The target is a DUF1573 domain-containing protein from Bacteroides.

Target sequence: MQNTKTSDICFTDTLHNFGTIPLSQPIDSFDFKFTNCGQKKLVILGVEVSCRCTKVYYSHAPIEPDKESFIRVIYDARGHQPEYFNKSIKVISNAKKDIVTLKISGNLQ

Starting nanobody, numbered sequentially along its chain: DVQLQASGGGSVQAGGSLRLSCVASQNVTSGFSLGWYRQVPGSQRERVALIVGSQIRYAGSVEGRFTISRDNAKNSIYLQMNNLKPEDSAVYYCRASDGTEYWGQGTQVTVSS

Here is the predicted structure of the unmutated complex.
């Protein structure tokens, strides 16, 4: 019974479409906001990205229940050719659901 | 700045029902976590129910008895409380947060045996 209390991670959105990103300025970013919707401190342990064009920033400090933070995702496609893209970010934490997949998409042209 | 106005509290006998309402002064449908919290004198305020995006969480002591909901057209958040128990007696506060926390002024719920 006592071990049923865990941290939990609740993202407002897990998908983001950048729309059209111009090749002349092929860099854009989005903050995936989340709440610790659990009962224990939440810690983001790491991220895994599908593309080196994706840079990810997040707080390493514990997040108290009910408090909010974000995963900042920067898409940097300098030197890339025109493409439709769909990239994934796996967010690893101590939450009950320990892996959450975020996705970014758009059209580089 | 978001202002929240809670209402719907009152006195009921155990086993009864109440519905709390919380009206926001502006739209809280996008980017906000929404919730109901309660506090008895001398204790810390505790989370009762929370909505984040499409996800809903309840305190274990109220799961199956309480239902949080929202009406986006009315900028309102509700807490339907069924099968009330004396230990549910508290001041109930609604909360909305987009990184900045906004709290209602509270509404008293009293459940008698």
């Amino acid at each position: 019974m006592q071990n049923t209390k865990t941290s939990d991670i609740c993202f407002t959105d897990t998908l983001h479409n950048f729309g059209t990103i111009p090749l002349s300025q092929p860099i854009d970013s989005f903050d995936f906001k989340f709440t610790n919707c659990g009962q224990k401190k939440l810690v983001i342990l790491g991220v895994e990205v599908s593309c080196r064009c994706t840079k990810v920033y997040y707080s390493h400090a514990p997040i108290e229940p009910d408090k909010e933070s974000f995963i900042r995702v920067i898409y940097d496609a300098r030197g890339h050719q025109p493409e439709y893209f769909n990239k994934s970010i796996k967010v690893i934490s101590n939450a009950k659901k320990d892996i959450v997949t975020l996705k970014i998409s758009g059209n580089l042209q | 700045d978001v202002q929240l106005q809670a209402s719907g509290g009152g006195s009921v006998q155990a086993g009864g029902s109440l519905r709390l309402s919380c009206v926001a002064s502006q739209n809280v449908t996008s980017g906000f976590s929404l919730g109901w919290y309660r506090q008895v004198p001398g204790s810390q305020r505790e989370r009762v129910a929370l909505i984040v995006g499409s996800q809903i969480r309840y305190a274990g002591s109220v799961e199956g008895r309480f239902t949080i909901s929202r009406d986006n057209a009315k900028n309102s958040i509700y807490l339907q409380m069924n099968n009330l128990k004396p230990e549910d007696s508290a001041v109930y506060y609604c909360r909305a947060s987009d990184g900045t926390e906004y709290w209602g002024q509270g509404t008293q719920v009293t459940v008698s045996s």

Every structure and every effect on binding described here came from computation, not from an experiment.

The first round tried S97R in the binder's CDR3, where the serine hydrogen-bonded to the target's E68. The variant was dropped, with worse predicted binding, and no reliable model of the complex emerged. Arginine might seem a natural partner for glutamate, but its long side chain probably did not fit where the small hydroxyl had.

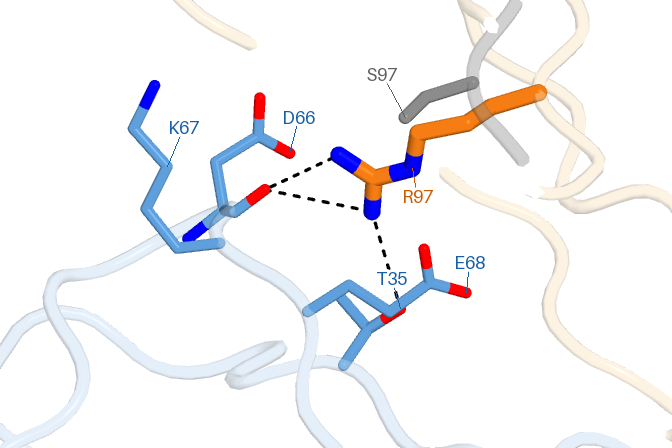
S97R beside target residues T35, D66, K67 and E68, with the old side chain in gray, the new one in orange and the target's residues in blue. Dashes in these pictures mark polar contacts in a single prediction; some don't hold up in repeat predictions, and the text doesn't count them.

The second round made S33H in CDR1, replacing another serine that hydrogen-bonded to the target's E68. When this was modeled, the complex was greatly destabilized, and the binder's placement became uncertain. The rigid imidazole ring may have been the wrong shape for the space.

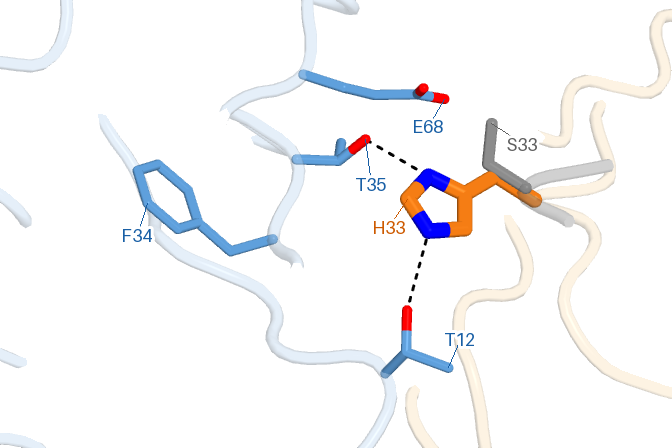
S33H with target residues T12, F34, T35 and E68.

Round three exchanged the same serine, with its bond to E68, for isoleucine. The S33I variant was predicted to bind about as strongly as the parent sequence, the best design so far, which stayed in place. I33 packed against the target's T12, T35 and E68. Meanwhile, the binder's V52 shifted from T35 to T12, and its E101 lost a salt bridge to the target's K67. The added packing plausibly offset the lost polar contacts, suggesting that histidine's problem had been more than size alone.

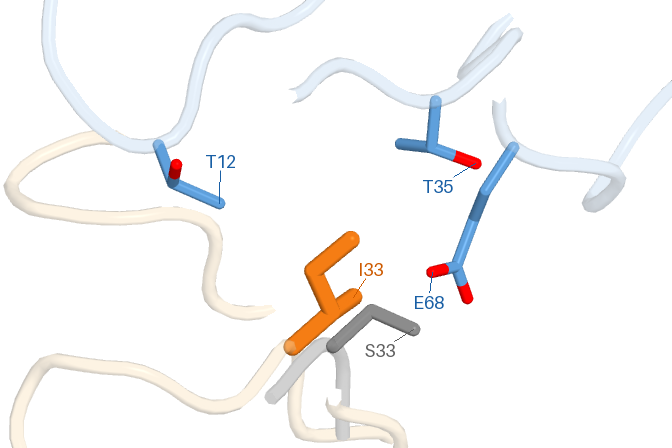
S33I with target residues T12, T35 and E68.

Round four combined V52I in CDR2 with G99D in CDR3. The valine had rested against the target's C10 and T35, while the glycine only grazed E68. Against the parent sequence, the pair lost heavily on predicted affinity and gave no trustworthy binding geometry. Isoleucine may have crowded its site, or aspartate may have repelled E68, but the two effects could not be separated.

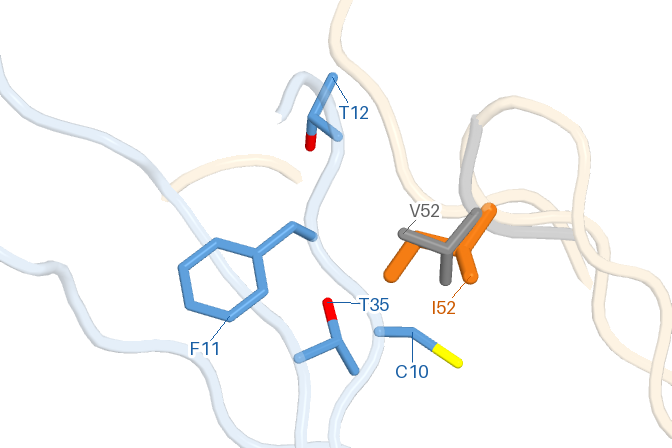
V52I near target residues C10, F11, T12 and T35, with the variant laid onto the earlier design's pose.

Round five tested S97N, again replacing the CDR3 serine bonded to the target's E68. The prediction was that this left the binder holding the target far less tightly, with no well-defined complex. Asparagine can donate hydrogen bonds too, so the likely trouble was its greater bulk and different reach.

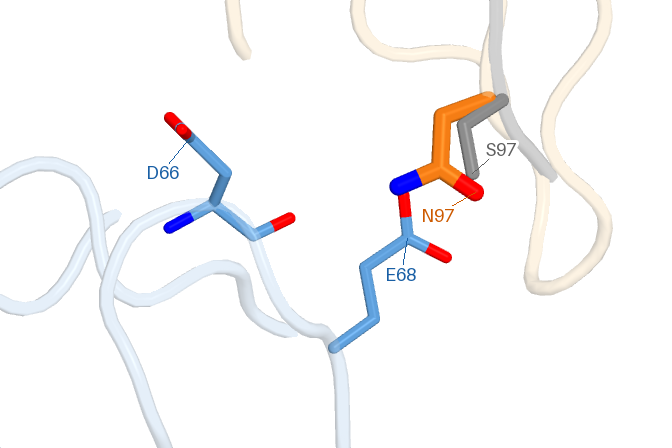
S97N near target residues D66 and E68, with the variant laid onto the earlier design's pose.

Round six paired Q55N in CDR2 with D98W in CDR3. The glutamine had lain against the target's C10 and hydrogen-bonded to the backbone of F11, while the aspartate only brushed K33. This variant was a keeper, predicted to bind far better, and became the parent sequence. N55 preserved both contacts with a shorter side chain, and W98 packed against K33. Tryptophan can cover the hydrocarbon stem of a lysine, and removing an acid near the target's E68 might also have helped. Neither replacement was tested alone, so the credit belonged to the pair.

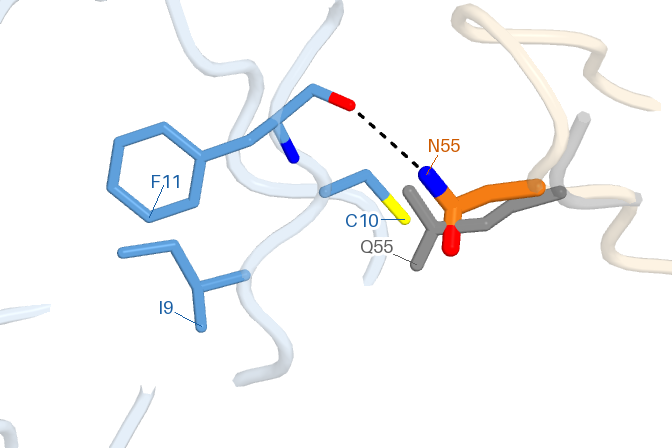
Q55N with target residues I9, C10 and F11.

Round seven introduced S30H in CDR1, where the serine made only faint contact with the target's T12. In the model, the complex was stabilized, and H30 was carried forward. The histidine packed against T12 and hydrogen-bonded to both its backbone and D13. The binder's framework residue R47 also gained a bond to the backbone of the target's N36. Histidine probably had the reach, and the polar ring, to engage a loop that serine had left nearly unused.

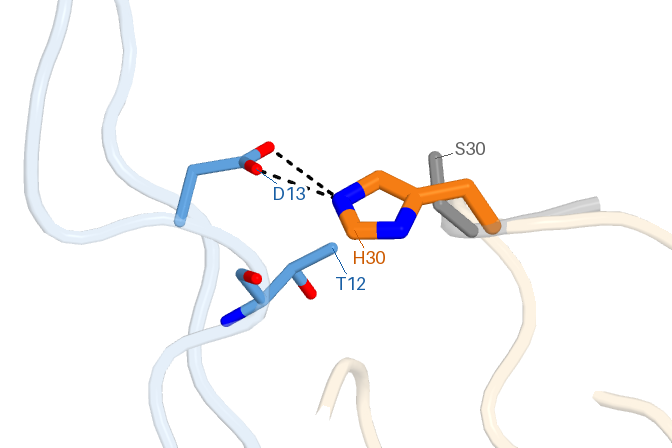
S30H with target residues T12 and D13.

Round eight made G99Y in CDR3, where the glycine's backbone by now hydrogen-bonded to the target's E68. The variant appeared, by prediction, to bind more strongly than the parent sequence, and took its place. Y99 kept the backbone bond and laid its side chain against the target's K33, E68, S69 and F70. The gain likely came from covering this strand surface with a broad ring while preserving the existing bond.

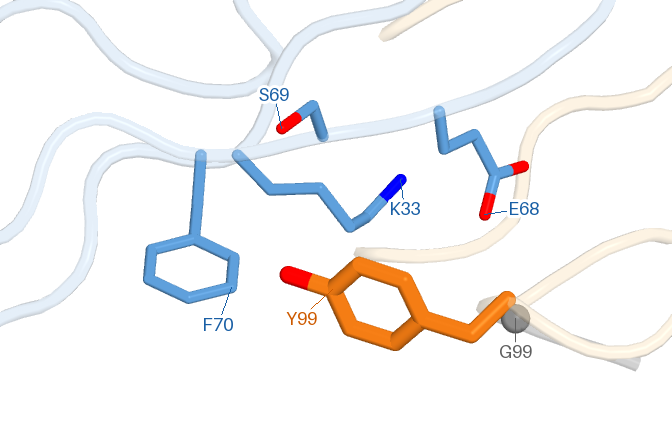
G99Y with target residues K33, E68, S69 and F70.

Round nine tried S97T, adding a methyl group to the serine that bonded to the target's E68. The variant lost to the parent sequence on computed affinity and was set aside. T97 kept the hydrogen bond and packed against E68, and the binder's S33 gained a bond to the target's K33, but Y99 no longer packed on E68. Even one methyl may have disturbed the fit, consistent with the results for arginine and asparagine here.

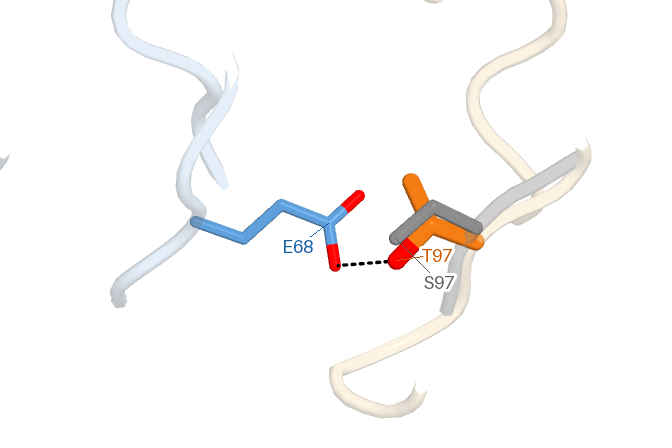
S97T with target residue E68.

Round ten made G31A in CDR1, where the glycine's backbone hydrogen-bonded to the target's K33. This was predicted to loosen binding greatly, and the glycine stayed. A31 had no lasting contact with the target. The binder's F32 now leaned on K33 and E68, but H30 lost its packing on T12 and its bond to D13, and Y99 lost its backbone bond to E68. Glycine can adopt backbone angles that alanine resists, so the replacement may have reshaped the loop.

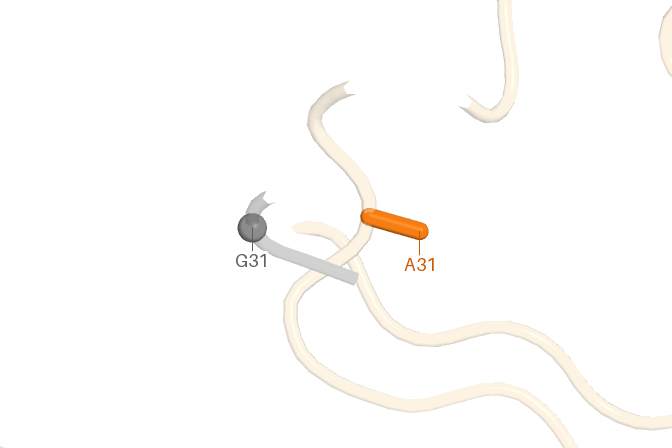
G31A, with the old binder laid onto the new pose and no target residue close enough to be drawn.

Round eleven combined V52I with W98I. The valine sat against the target's C10 and T35, while the tryptophan, in this parent sequence, just skimmed E68. The variant was dropped, with far worse predicted binding. I52 kept the valine's contacts and I98 packed against the target's K33, while the binder's H30 lost its packing on T12. These small shifts did not explain so large a loss, and neither replacement could be singled out.

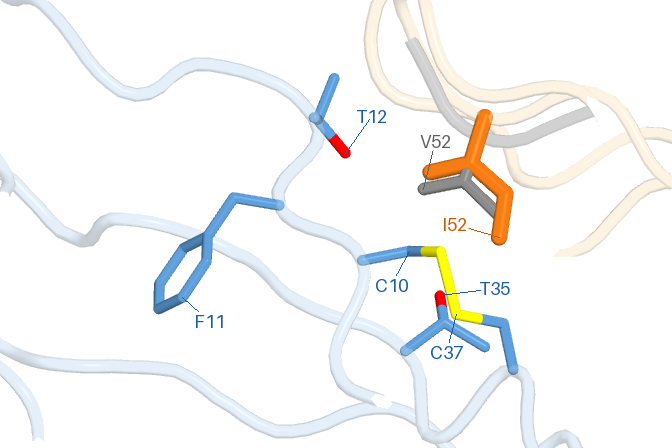
V52I with target residues C10, F11, T12, T35 and C37.

Round twelve tested G53L in CDR2, where the glycine lay at the fringe of the target's T12. Modeling showed a severely destabilized complex with no dependable orientation, so the parent sequence stood. Leucine may have lacked room, or the CDR2 turn may have needed glycine's flexibility.

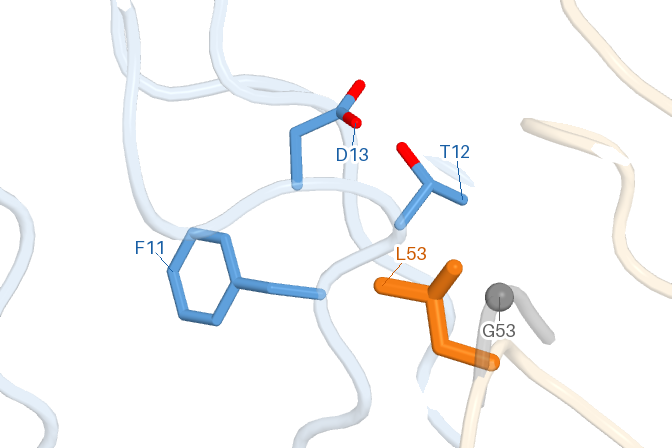
G53L with target residues F11, T12 and D13.

Round thirteen made V52F, changing only the valine that nestled against the target's C10 and T35. The variant was expected to bind far less strongly than the parent sequence and could not be placed reliably on the target. The aromatic ring was probably too large for the gap.

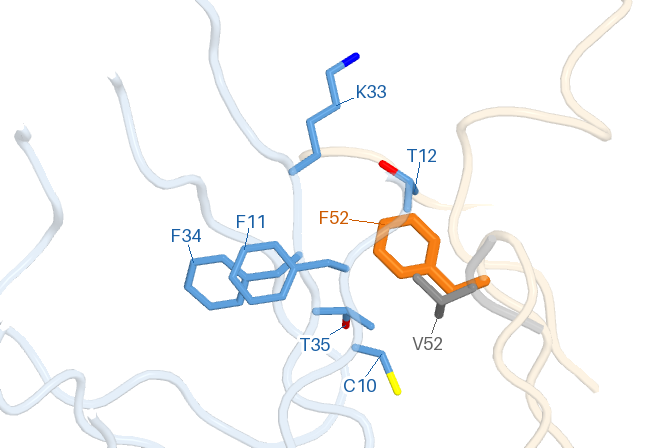
V52F with target residues C10, F11, T12, K33, F34 and T35.

Round fourteen tried V52M at the same contact with C10 and T35. It lost to the parent sequence by a wide margin in predicted affinity, and its binding mode was unresolved. Methionine's flexibility apparently did not make up for its extra length.

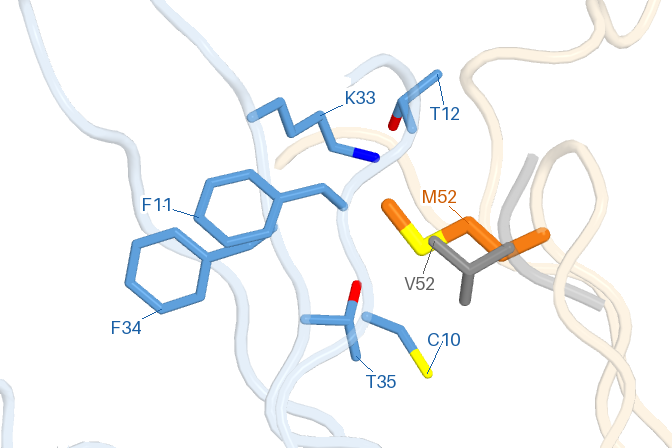
V52M with target residues C10, F11, T12, K33, F34 and T35.

Round fifteen tested V52L, putting a side chain one carbon larger against C10 and T35. This was computed to leave the binder attached far less tightly, again without a credible arrangement. Every larger hydrophobic residue tried here, including isoleucine in its two pairings, had come with a large predicted loss, suggesting a snug fit around valine.

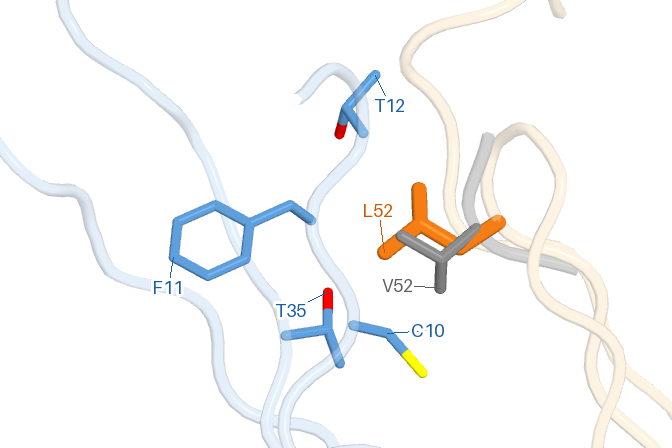
V52L with target residues C10, F11, T12 and T35.

Round sixteen made L50W in CDR2, where the leucine rested on the target's C37. The variant was dropped, with far worse predicted binding and no convincing model of the complex. The bulky indole probably could not fit into leucine's space.

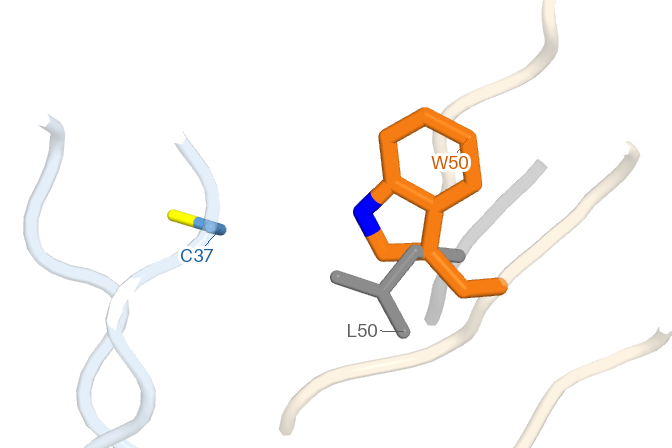
L50W with target residue C37.

The best design was therefore the one from round eight, carrying S30H, Q55N, D98W and G99Y. It was predicted to bind far better than the starting nanobody, and its interface was modeled with confidence.

Final sequence: DVQLQASGGGSVQAGGSLRLSCVASQNVTHGFSLGWYRQVPGSQRERVALIVGSNIRYAGSVEGRFTISRDNAKNSIYLQMNNLKPEDSAVYYCRASWYTEYWGQGTQVTVSS

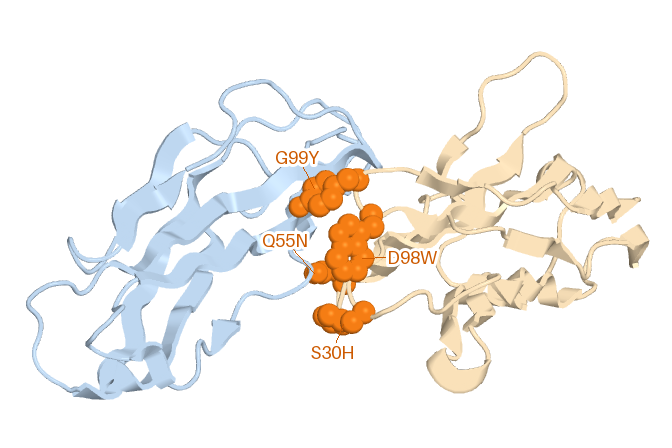
The whole final complex, with the target in pale blue, the binder in pale orange and the side chains that differ from the start as orange spheres.

For this target, the predictions favor a binder that keeps its polar anchors. In the final model, the binder's Y37, R47 and R95 held the target's D66 through hydrogen bonds and, for R47, a salt bridge. R47 also bonded to the backbone of N36, C37 and G38, and the binder's R57 paired with the target's D8. These anchors were never varied, so their importance is inferred from their contacts.

Where the fit appears tight, the predictions favor modest side chains: serine at binder position 97 for the target's E68, valine at 52 for C10 and T35, leucine at 50 for C37, and glycine at 31 and 53. Enlarging these is best avoided, as is histidine at 33, although isoleucine was tolerated there.

Larger residues are favored where the binder had left target surface uncovered: histidine at 30 for T12 and D13, and tyrosine at 99 across K33, E68, S69 and F70. An amide at 55 reaches the backbone of F11, and N55 and W98 are best kept together, since their predicted benefit was seen only as a pair and W98 had no firm contact in the final model.